Researcher: The target is an ArsC family protein from Peptostreptococcus anaerobius: MNTLICYKKCTTCKAVEKLMKDQAIDYGIREIDKDNPTKDELKKWKEMSGLDLKRFFNTSGKIYKEMGLSKKLKDIPEDEQFDMLASDGMLVKRPILLLDDSRIFVGPDVKKYLLGELDEDK

The starting nanobody, numbered sequentially along its chain, is: QVQLVESGGGLVQAGGSLRLSCAASRRDSPLMDMAWFRQAPGKEREFVAKILLILVETTYGDSVKGRFTISRDKGKNTVYLQMDSLKPEDTAVYYCAASSKFQLSNSAEEFDYWGQGTQVTVSS

Co-folded model of the target and the binder:
Amino acid sequence: MNTLICYKKCTTCKAVEKLMKDQAIDYGIREIDKDNPTKDELKKWKEMSGLDLKRFFNTSGKIYKEMGLSKKLKDIPEDEQFDMLASDGMLVKRPILLLDDSRIFVGPDVKKYLLGELDEDK
Amino acid sequence: QVQLVESGGGLVQAGGSLRLSCAASRRDSPLMDMAWFRQAPGKEREFVAKILLILVETTYGDSVKGRFTISRDKGKNTVYLQMDSLKPEDTAVYYCAASSKFQLSNSAEEFDYWGQGTQVTVSS
Repeated sequence: MNTLICYKKCTTCKAVEKLMKDQAIDYGIREIDKDNPTKDELKKWKEMSGLDLKRFFNTSGKIYKEMGLSKKLKDIPEDEQFDMLASDGMLVKRPILLLDDSRIFVGPDVKKYLLGELDEDK
Repeated sequence: QVQLVESGGGLVQAGGSLRLSCAASRRDSPLMDMAWFRQAPGKEREFVAKILLILVETTYGDSVKGRFTISRDKGKNTVYLQMDSLKPEDTAVYYCAASSKFQLSNSAEEFDYWGQGTQVTVSS
């Protein structure tokens, strides 16, 4: 089962949905603000993706900007960063695409994957 | 569930000092913010101070800046409010509040958990 984790007002998410439908990829929608990622899920997804945890933060979001996280994240222990992400889904980067619970793409990598533009060595 | 227990209230003369404590009794979920509010008879609940627990950053209401200090005990879920240079106008019930989400505003409606309150009385 493929899952697209999105915010309903996000234009990038809408573009991704169009690409998935055009390619006849079956998927379910998970609303990031109503069914936000859990701490355990985020830990698993970071391991699956191999990405730095900062890639899971919505760095253009209001919370991220107003709390000044761009300058503070590296001084926060990783376990507490997971606590922050799990506290509010609007702090989490979207879209997120889960393919059969075995592959994950985060943010701009989702569209790149669907367009065949992603470097597979990542 | 989170239970908040305030202590340290009492009667003090104007110009004196008092230290309030709030212990968060819980086992399961981290708190992001803790705050103090106060309410005098016939008035609306007023924001006093807030601390962001992970970032250890503090915010104060205008009426208490420079006189009150909020702090936390790093091994415990306990926050303190050190109140110096107390005035009769500081007389109120002081409430500890907490949230499991970061709160960008200092509005009481943004906090999920509340203590029972502790009375502070400042005599002239």

Modeller: All structures and binding effects here are computed predictions, not experimental measurements.

Researcher: The first design is P30H/L104Q. The binder's P30, in CDR1, rests against target D83, and L104, in CDR3, lies along target K62, I63 and E66. Is this predicted to improve on the start?

Modeller: No, it is a large step backward, so the start remains our template. No reliable binding arrangement emerges. A polar glutamine may suit the helical surface around target I63 poorly, but histidine also removes proline's backbone restraint, and either could be responsible.

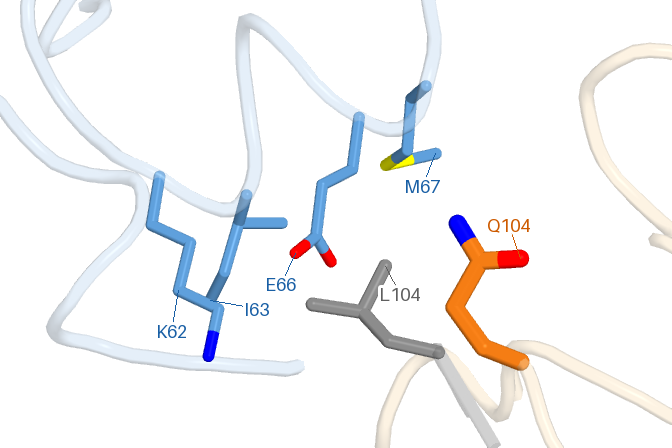
L104Q beside target K62, I63, E66 and M67, with the old side chain gray, the new one orange and target residues blue. Only one of the repeated predictions is pictured each time, with dashes for its possible hydrogen bonds; only those that persist from model to model count as bonds in the text.

Researcher: In CDR2, L55 touches target M67, L69, K72 and I76, while S100 in CDR3 only grazes target S87. Does L55I/S100N make the binder less effective?

Modeller: Yes, it is predicted to be less effective, and is set aside. N100 still only grazes S87, while I55 keeps M67 and K72 but loses L69 and I76. Isoleucine branches closer to the backbone than leucine, which may spoil its fit against those hydrophobic residues.

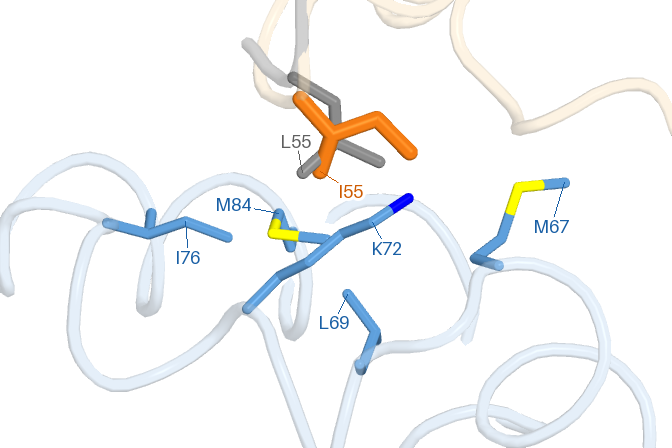
L55I with target M67, L69, K72, I76 and M84.

Researcher: L52P/L104V changes the CDR2 leucine touching target M67 and the CDR3 leucine against target K62, I63 and E66. What is its impact on binding strength?

Modeller: Predicted strength falls sharply, and the template stays. The binder cannot be placed with confidence. Both replacements shorten a hydrophobic side chain, and proline also removes a backbone hydrogen-bond donor, so lost packing and a distorted CDR2 are both plausible.

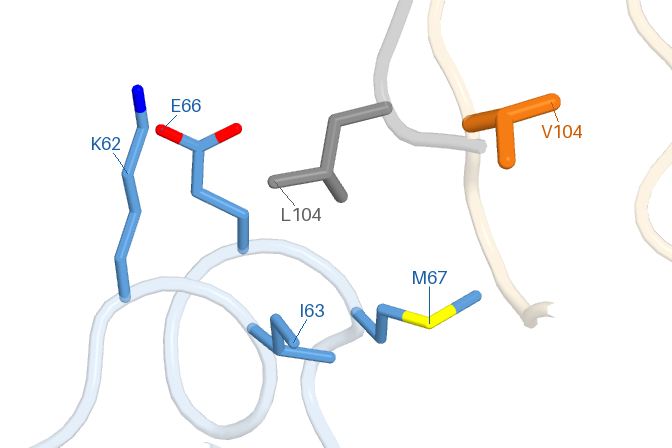
L104V laid onto the template's pose, with target K62, I63, E66 and M67.

Researcher: Binder L55 sits among target M67, L69, K72 and I76, and F102 in CDR3 meets target M67 and M84. Does L55K/F102L favour binding or disfavour it?

Modeller: It strongly disfavours predicted binding and is dropped. There are no dependable contacts to read. Lysine would put a positive charge in a largely hydrophobic patch beside the target's own K72, a likely penalty, though the loss of the aromatic ring cannot be judged separately.

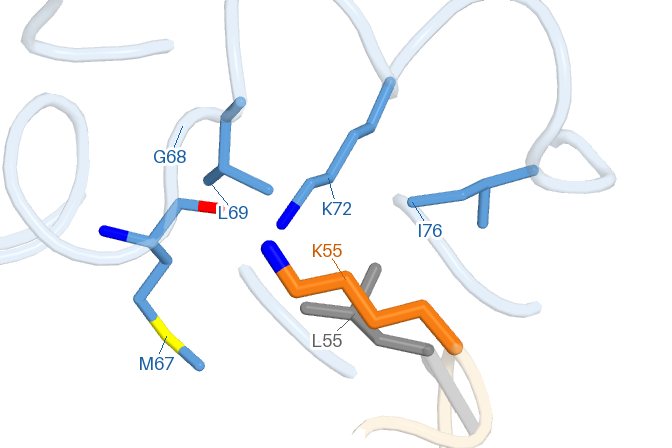
L55K overlaid on the template's pose, with target M67, G68, L69, K72 and I76.

Researcher: M32 in CDR1 contacts target D83 and S87, and I54 in CDR2 contacts target I76, E80 and M84. What does M32K/I54K do to the strength of the complex?

Modeller: It greatly weakens the modelled complex, leaving no trustworthy pose, so neither mutation is kept. Lysines might seem natural partners for E80 and D83, but the original residues probably supply nonpolar packing that a nearby opposite charge cannot replace.

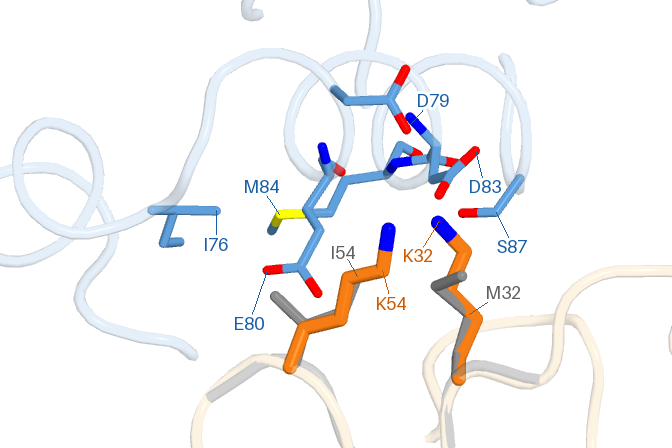
I54K and M32K superimposed on the template's pose, with target I76, D79, E80, D83, M84 and S87.

Researcher: Binder S100 skims target S87, and K101 skims both S87 and D88. How would you rate S100L/K101L for binding?

Modeller: Most likely harmful, by the prediction, and the template is unchanged. L100 makes little contact with S87, while L101 settles against D88. That added contact may be worth little, since leucine cannot complement an aspartate's charge as lysine can.

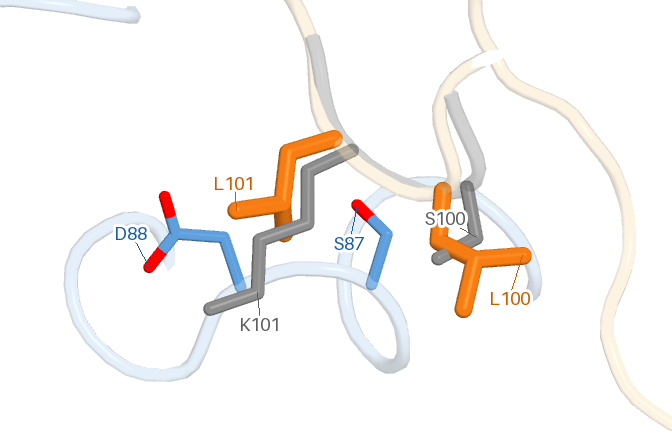
K101L and S100L with target S87 and D88.

Researcher: L55G/F102I removes the binder side chain touching target M67, L69, K72 and I76, and replaces the ring against target M67 and M84. Is it predicted to improve on the template?

Modeller: No, it is a step backward and is not adopted. G55 has no stable target contact, whereas I102 keeps both methionines and adds target I63. The missing leucine packing looks the likelier cause.

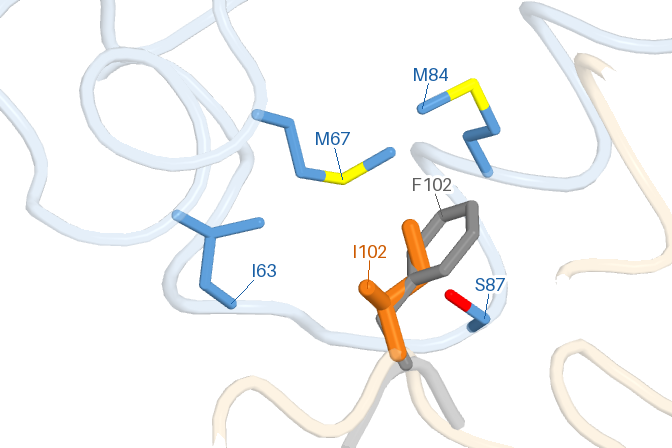
F102I with target I63, M67, M84 and S87.

Researcher: Binder P30 lies against target D83, and I54 against target I76, E80 and M84. Does P30Y/I54W make binding less effective?

Modeller: Yes, far less effective in the prediction, so we keep the template. No convincing complex is found. Tryptophan may be too bulky for the space isoleucine fills, although tyrosine could also disturb CDR1.

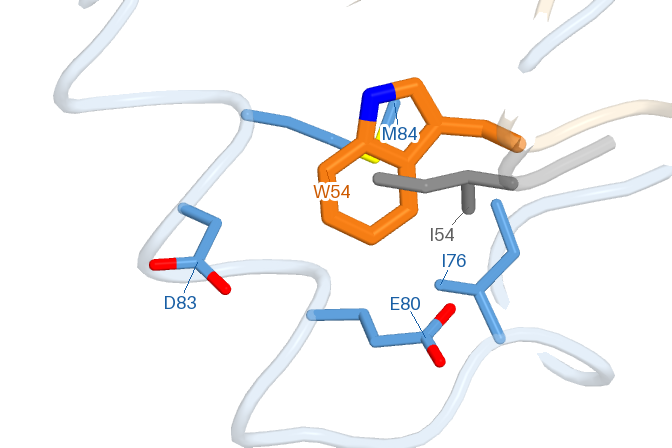
I54W with target I76, E80, D83 and M84.

Researcher: E57 in CDR2 forms a salt bridge with target K72, and binder K101 lightly brushes target S87 and D88. How does E57D/K101N affect binding strength?

Modeller: Computed strength drops steeply, and the pair is discarded. The pose is too uncertain to show whether the bridge survives. Aspartate keeps the charge with less reach, while asparagine removes a positive charge near D88, and their effects cannot be separated here.

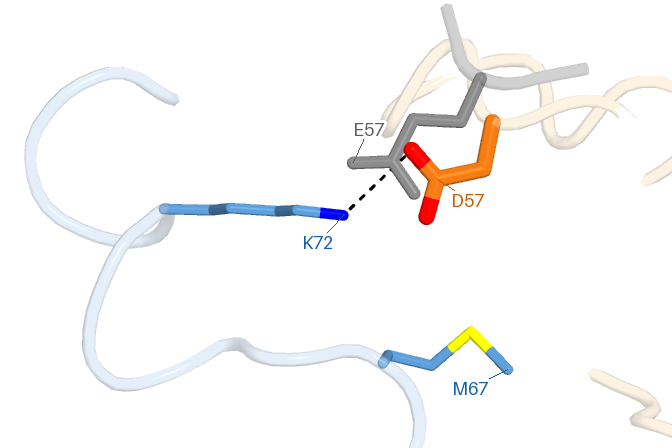
E57D with target M67 and K72.

Researcher: S100G/F102I alters the CDR3 serine grazing target S87 and the phenylalanine against target M67 and M84. Does it favour binding or disfavour it?

Modeller: It favours predicted binding and becomes the template. G100 still grazes S87, and I102 touches target I63 and M67, while binder L55 loses M67 and L69. The contacts alone do not explain the gain. Glycine may let CDR3 adopt a shape that seats isoleucine well.

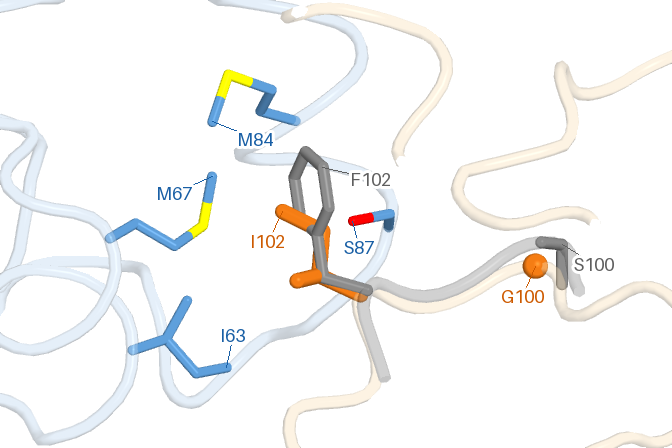
F102I and S100G with target I63, M67, M84 and S87.

Researcher: On this template, P30 touches target D83 and E57 pairs with target K72. What does P30K/E57D do to the strength of the complex?

Modeller: It weakens the predicted complex and is not carried forward. K30 touches D83 without forming a salt bridge, D57 keeps the bridge to K72, and binder L55 regains target M67. Nothing there explains the decline, but CDR1 may need proline's rigidity.

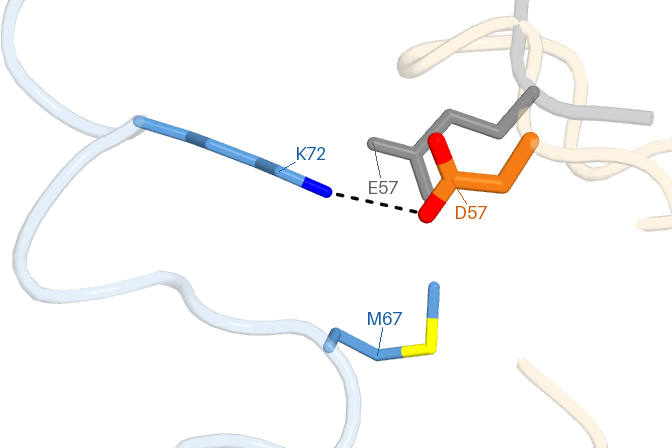
E57D alongside target M67 and K72.

Researcher: E57D/S105G shortens the same partner of target K72 and changes a CDR3 serine with no lasting target contact. How does it rate?

Modeller: Most likely beneficial to modelled binding, and it becomes the template. D57 holds the salt bridge, G105 has no steady contact, and binder L55 recovers target M67 and L69. Glycine may ease the loop's conformation. Since E57D also appears in two poorer designs, its partner mutations seem to matter, and aspartate alone cannot take the credit.

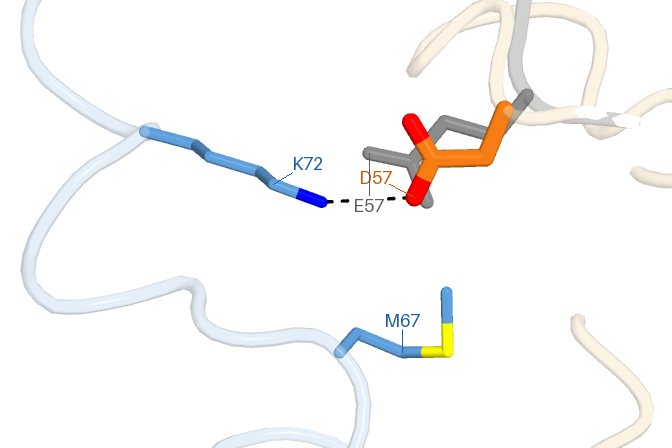
E57D near target M67 and K72.

Researcher: P30D/D57P replaces the binder proline against target D83 and the aspartate bridging to target K72. Is it predicted to be an improvement on the template?

Modeller: No, it is a large step backward, with no credible pose, and the template stands. Proline at 57 cannot form the salt bridge and may strain the backbone, while aspartate at 30 could repel D83.

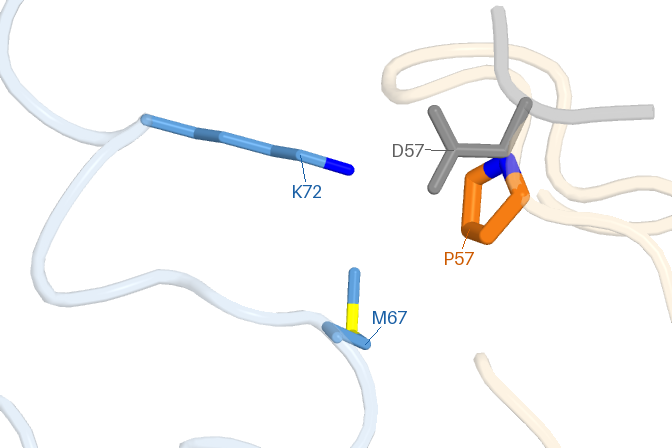
D57P with target M67 and K72.

Researcher: In CDR3, I102 contacts target I63 and M67, and L104 now spans target K62, I63, E66 and M67. Does I102M/L104I make the binder less effective?

Modeller: No, it is predicted to be about equally effective, so the template is retained. M102 touches target M84 instead, and I104 keeps K62, I63 and E66 but not M67. These positions seem to tolerate similarly sized hydrophobic residues, although opposing effects could be cancelling.

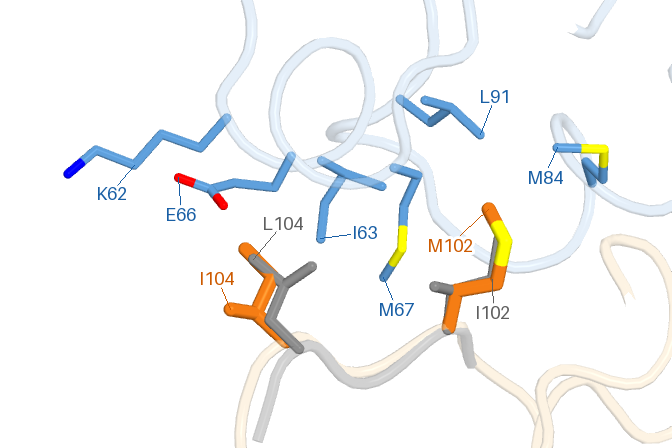
L104I and I102M with target K62, I63, E66, M67, M84 and L91.

Researcher: Binder M32 lies across target D83, M84 and S87, and I54 meets target I76, E80 and M84. What impact does M32N/I54G have on binding strength?

Modeller: Expected strength decreases greatly, and both mutations are dropped. The binder finds no well-defined placement. A shorter, polar asparagine and a glycine would strip hydrophobic cover from M84 and its neighbours, which again suggests this region needs nonpolar packing.

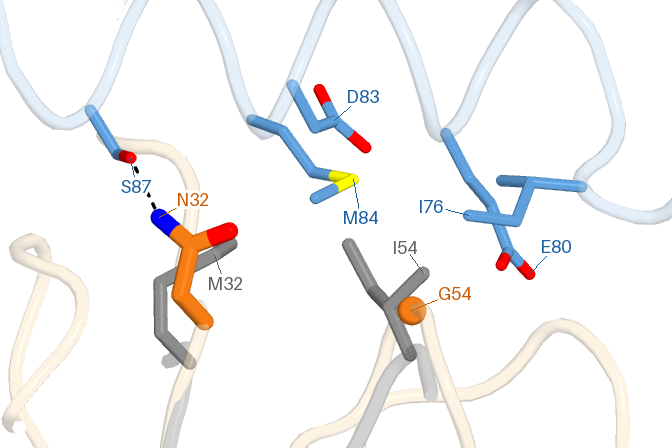
M32N and I54G with target I76, E80, D83, M84 and S87.

Researcher: L52 in CDR2 touches target M67, while A108 in CDR3 makes no consistent target contact. Does L52F/A108V favour binding or disfavour it?

Modeller: It favours binding in the prediction and is the new template. F52 stays on M67, and V108 has no steady contact. Binder D57 now touches M67 too, while L55 loses target I76 and I102 loses M67. The aromatic ring may cover the methionine better, though an indirect contribution from valine is possible.

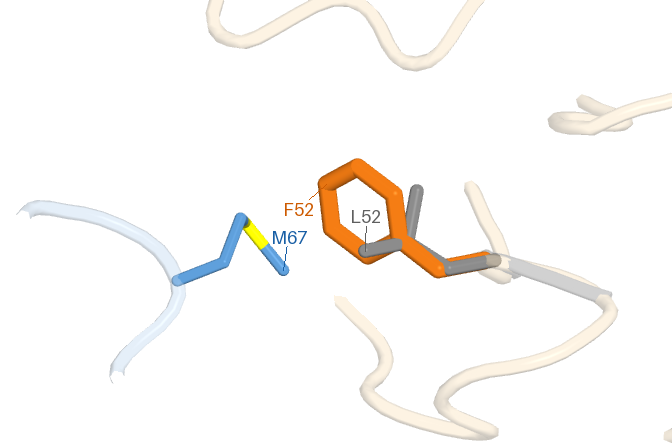
L52F with target M67.

Researcher: Binder K101 now rests against target D88, and I102 against target I63 and M84. What does K101L/I102Y do to the strength of the complex?

Modeller: It severely weakens the computed complex, so the template holds. No reliable contacts emerge. Leucine gives up the charge beside D88, and tyrosine may crowd the site or bury its hydroxyl. Phenylalanine fits at 102 in the starting design, so a ring alone is an incomplete explanation.

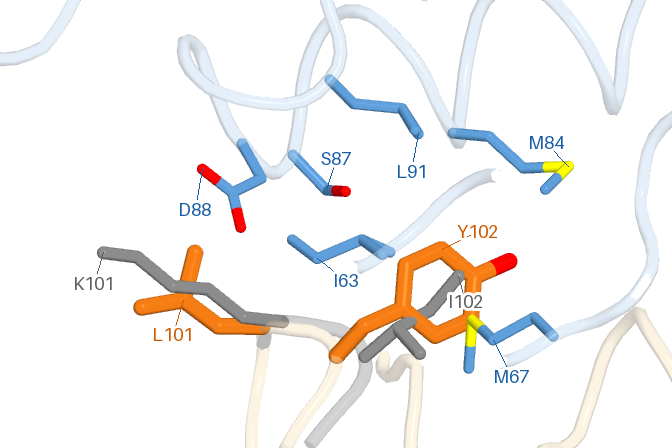
I102Y and K101L with target I63, M67, M84, S87, D88 and L91.

Researcher: Binder G100 just brushes target S87, and L104 covers target K62, I63, E66 and M67. How would you rate G100D/L104V?

Modeller: Most likely harmful to predicted binding, and it is not kept. D100 only brushes S87, V104 retains E66 and M67 but loses K62 and I63, and binder D57 loses M67. Valine is probably too short to span this helix, and aspartate may also restrict the loop.

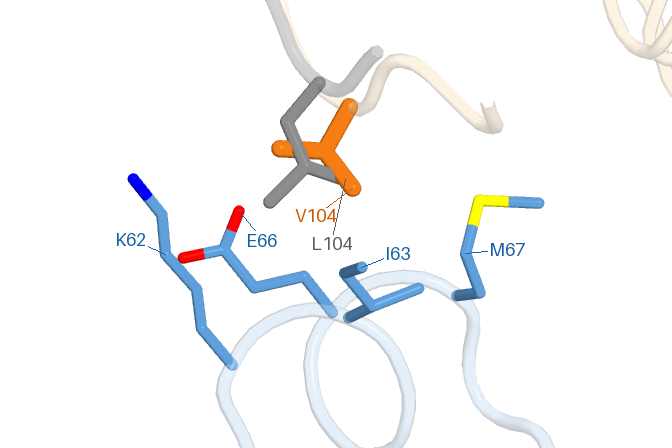
L104V with target K62, I63, E66 and M67.

Researcher: Which design is best overall?

Modeller: The template carrying L52F/E57D/S100G/F102I/S105G/A108V. It is predicted to bind far better than the start, with a confidently modelled interface. Its sequence is: QVQLVESGGGLVQAGGSLRLSCAASRRDSPLMDMAWFRQAPGKEREFVAKIFLILVDTTYGDSVKGRFTISRDKGKNTVYLQMDSLKPEDTAVYYCAASGKIQLGNSVEEFDYWGQGTQVTVSS

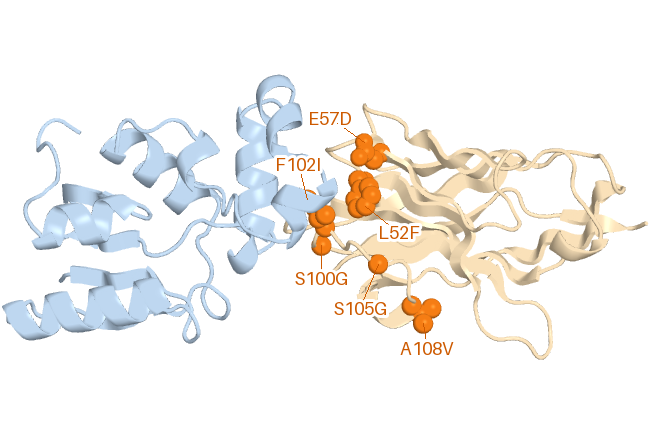
The whole final complex, with the target pale blue, the binder pale orange and side chains that differ from the start as orange spheres.

Researcher: What does this target want from a binder?

Modeller: The predictions favour hydrophobic packing around target M67 and M84, though paired mutations make each position's preference an inference. In CDR2, aromatic F52 covers target M67, L55 meets M67 and L69, and I54 fits against I76, E80 and M84. In CDR3, medium-sized nonpolar residues suit 102 and 104, with I102 on target I63 and M84, and L104 along K62, I63, E66 and M67. CDR1 contributes P30 against target D83 and M32 across D83, M84 and S87.

Around that core, they favour an acidic residue at binder 57 for target K72, lysine at 101 beside target D88, and glycines at 100 and 105. They argue against replacing P30, putting charged or polar groups at the hydrophobic positions, shrinking 54, 55 or 104, using tryptophan at 54 or tyrosine at 102, and introducing proline at 52 or 57.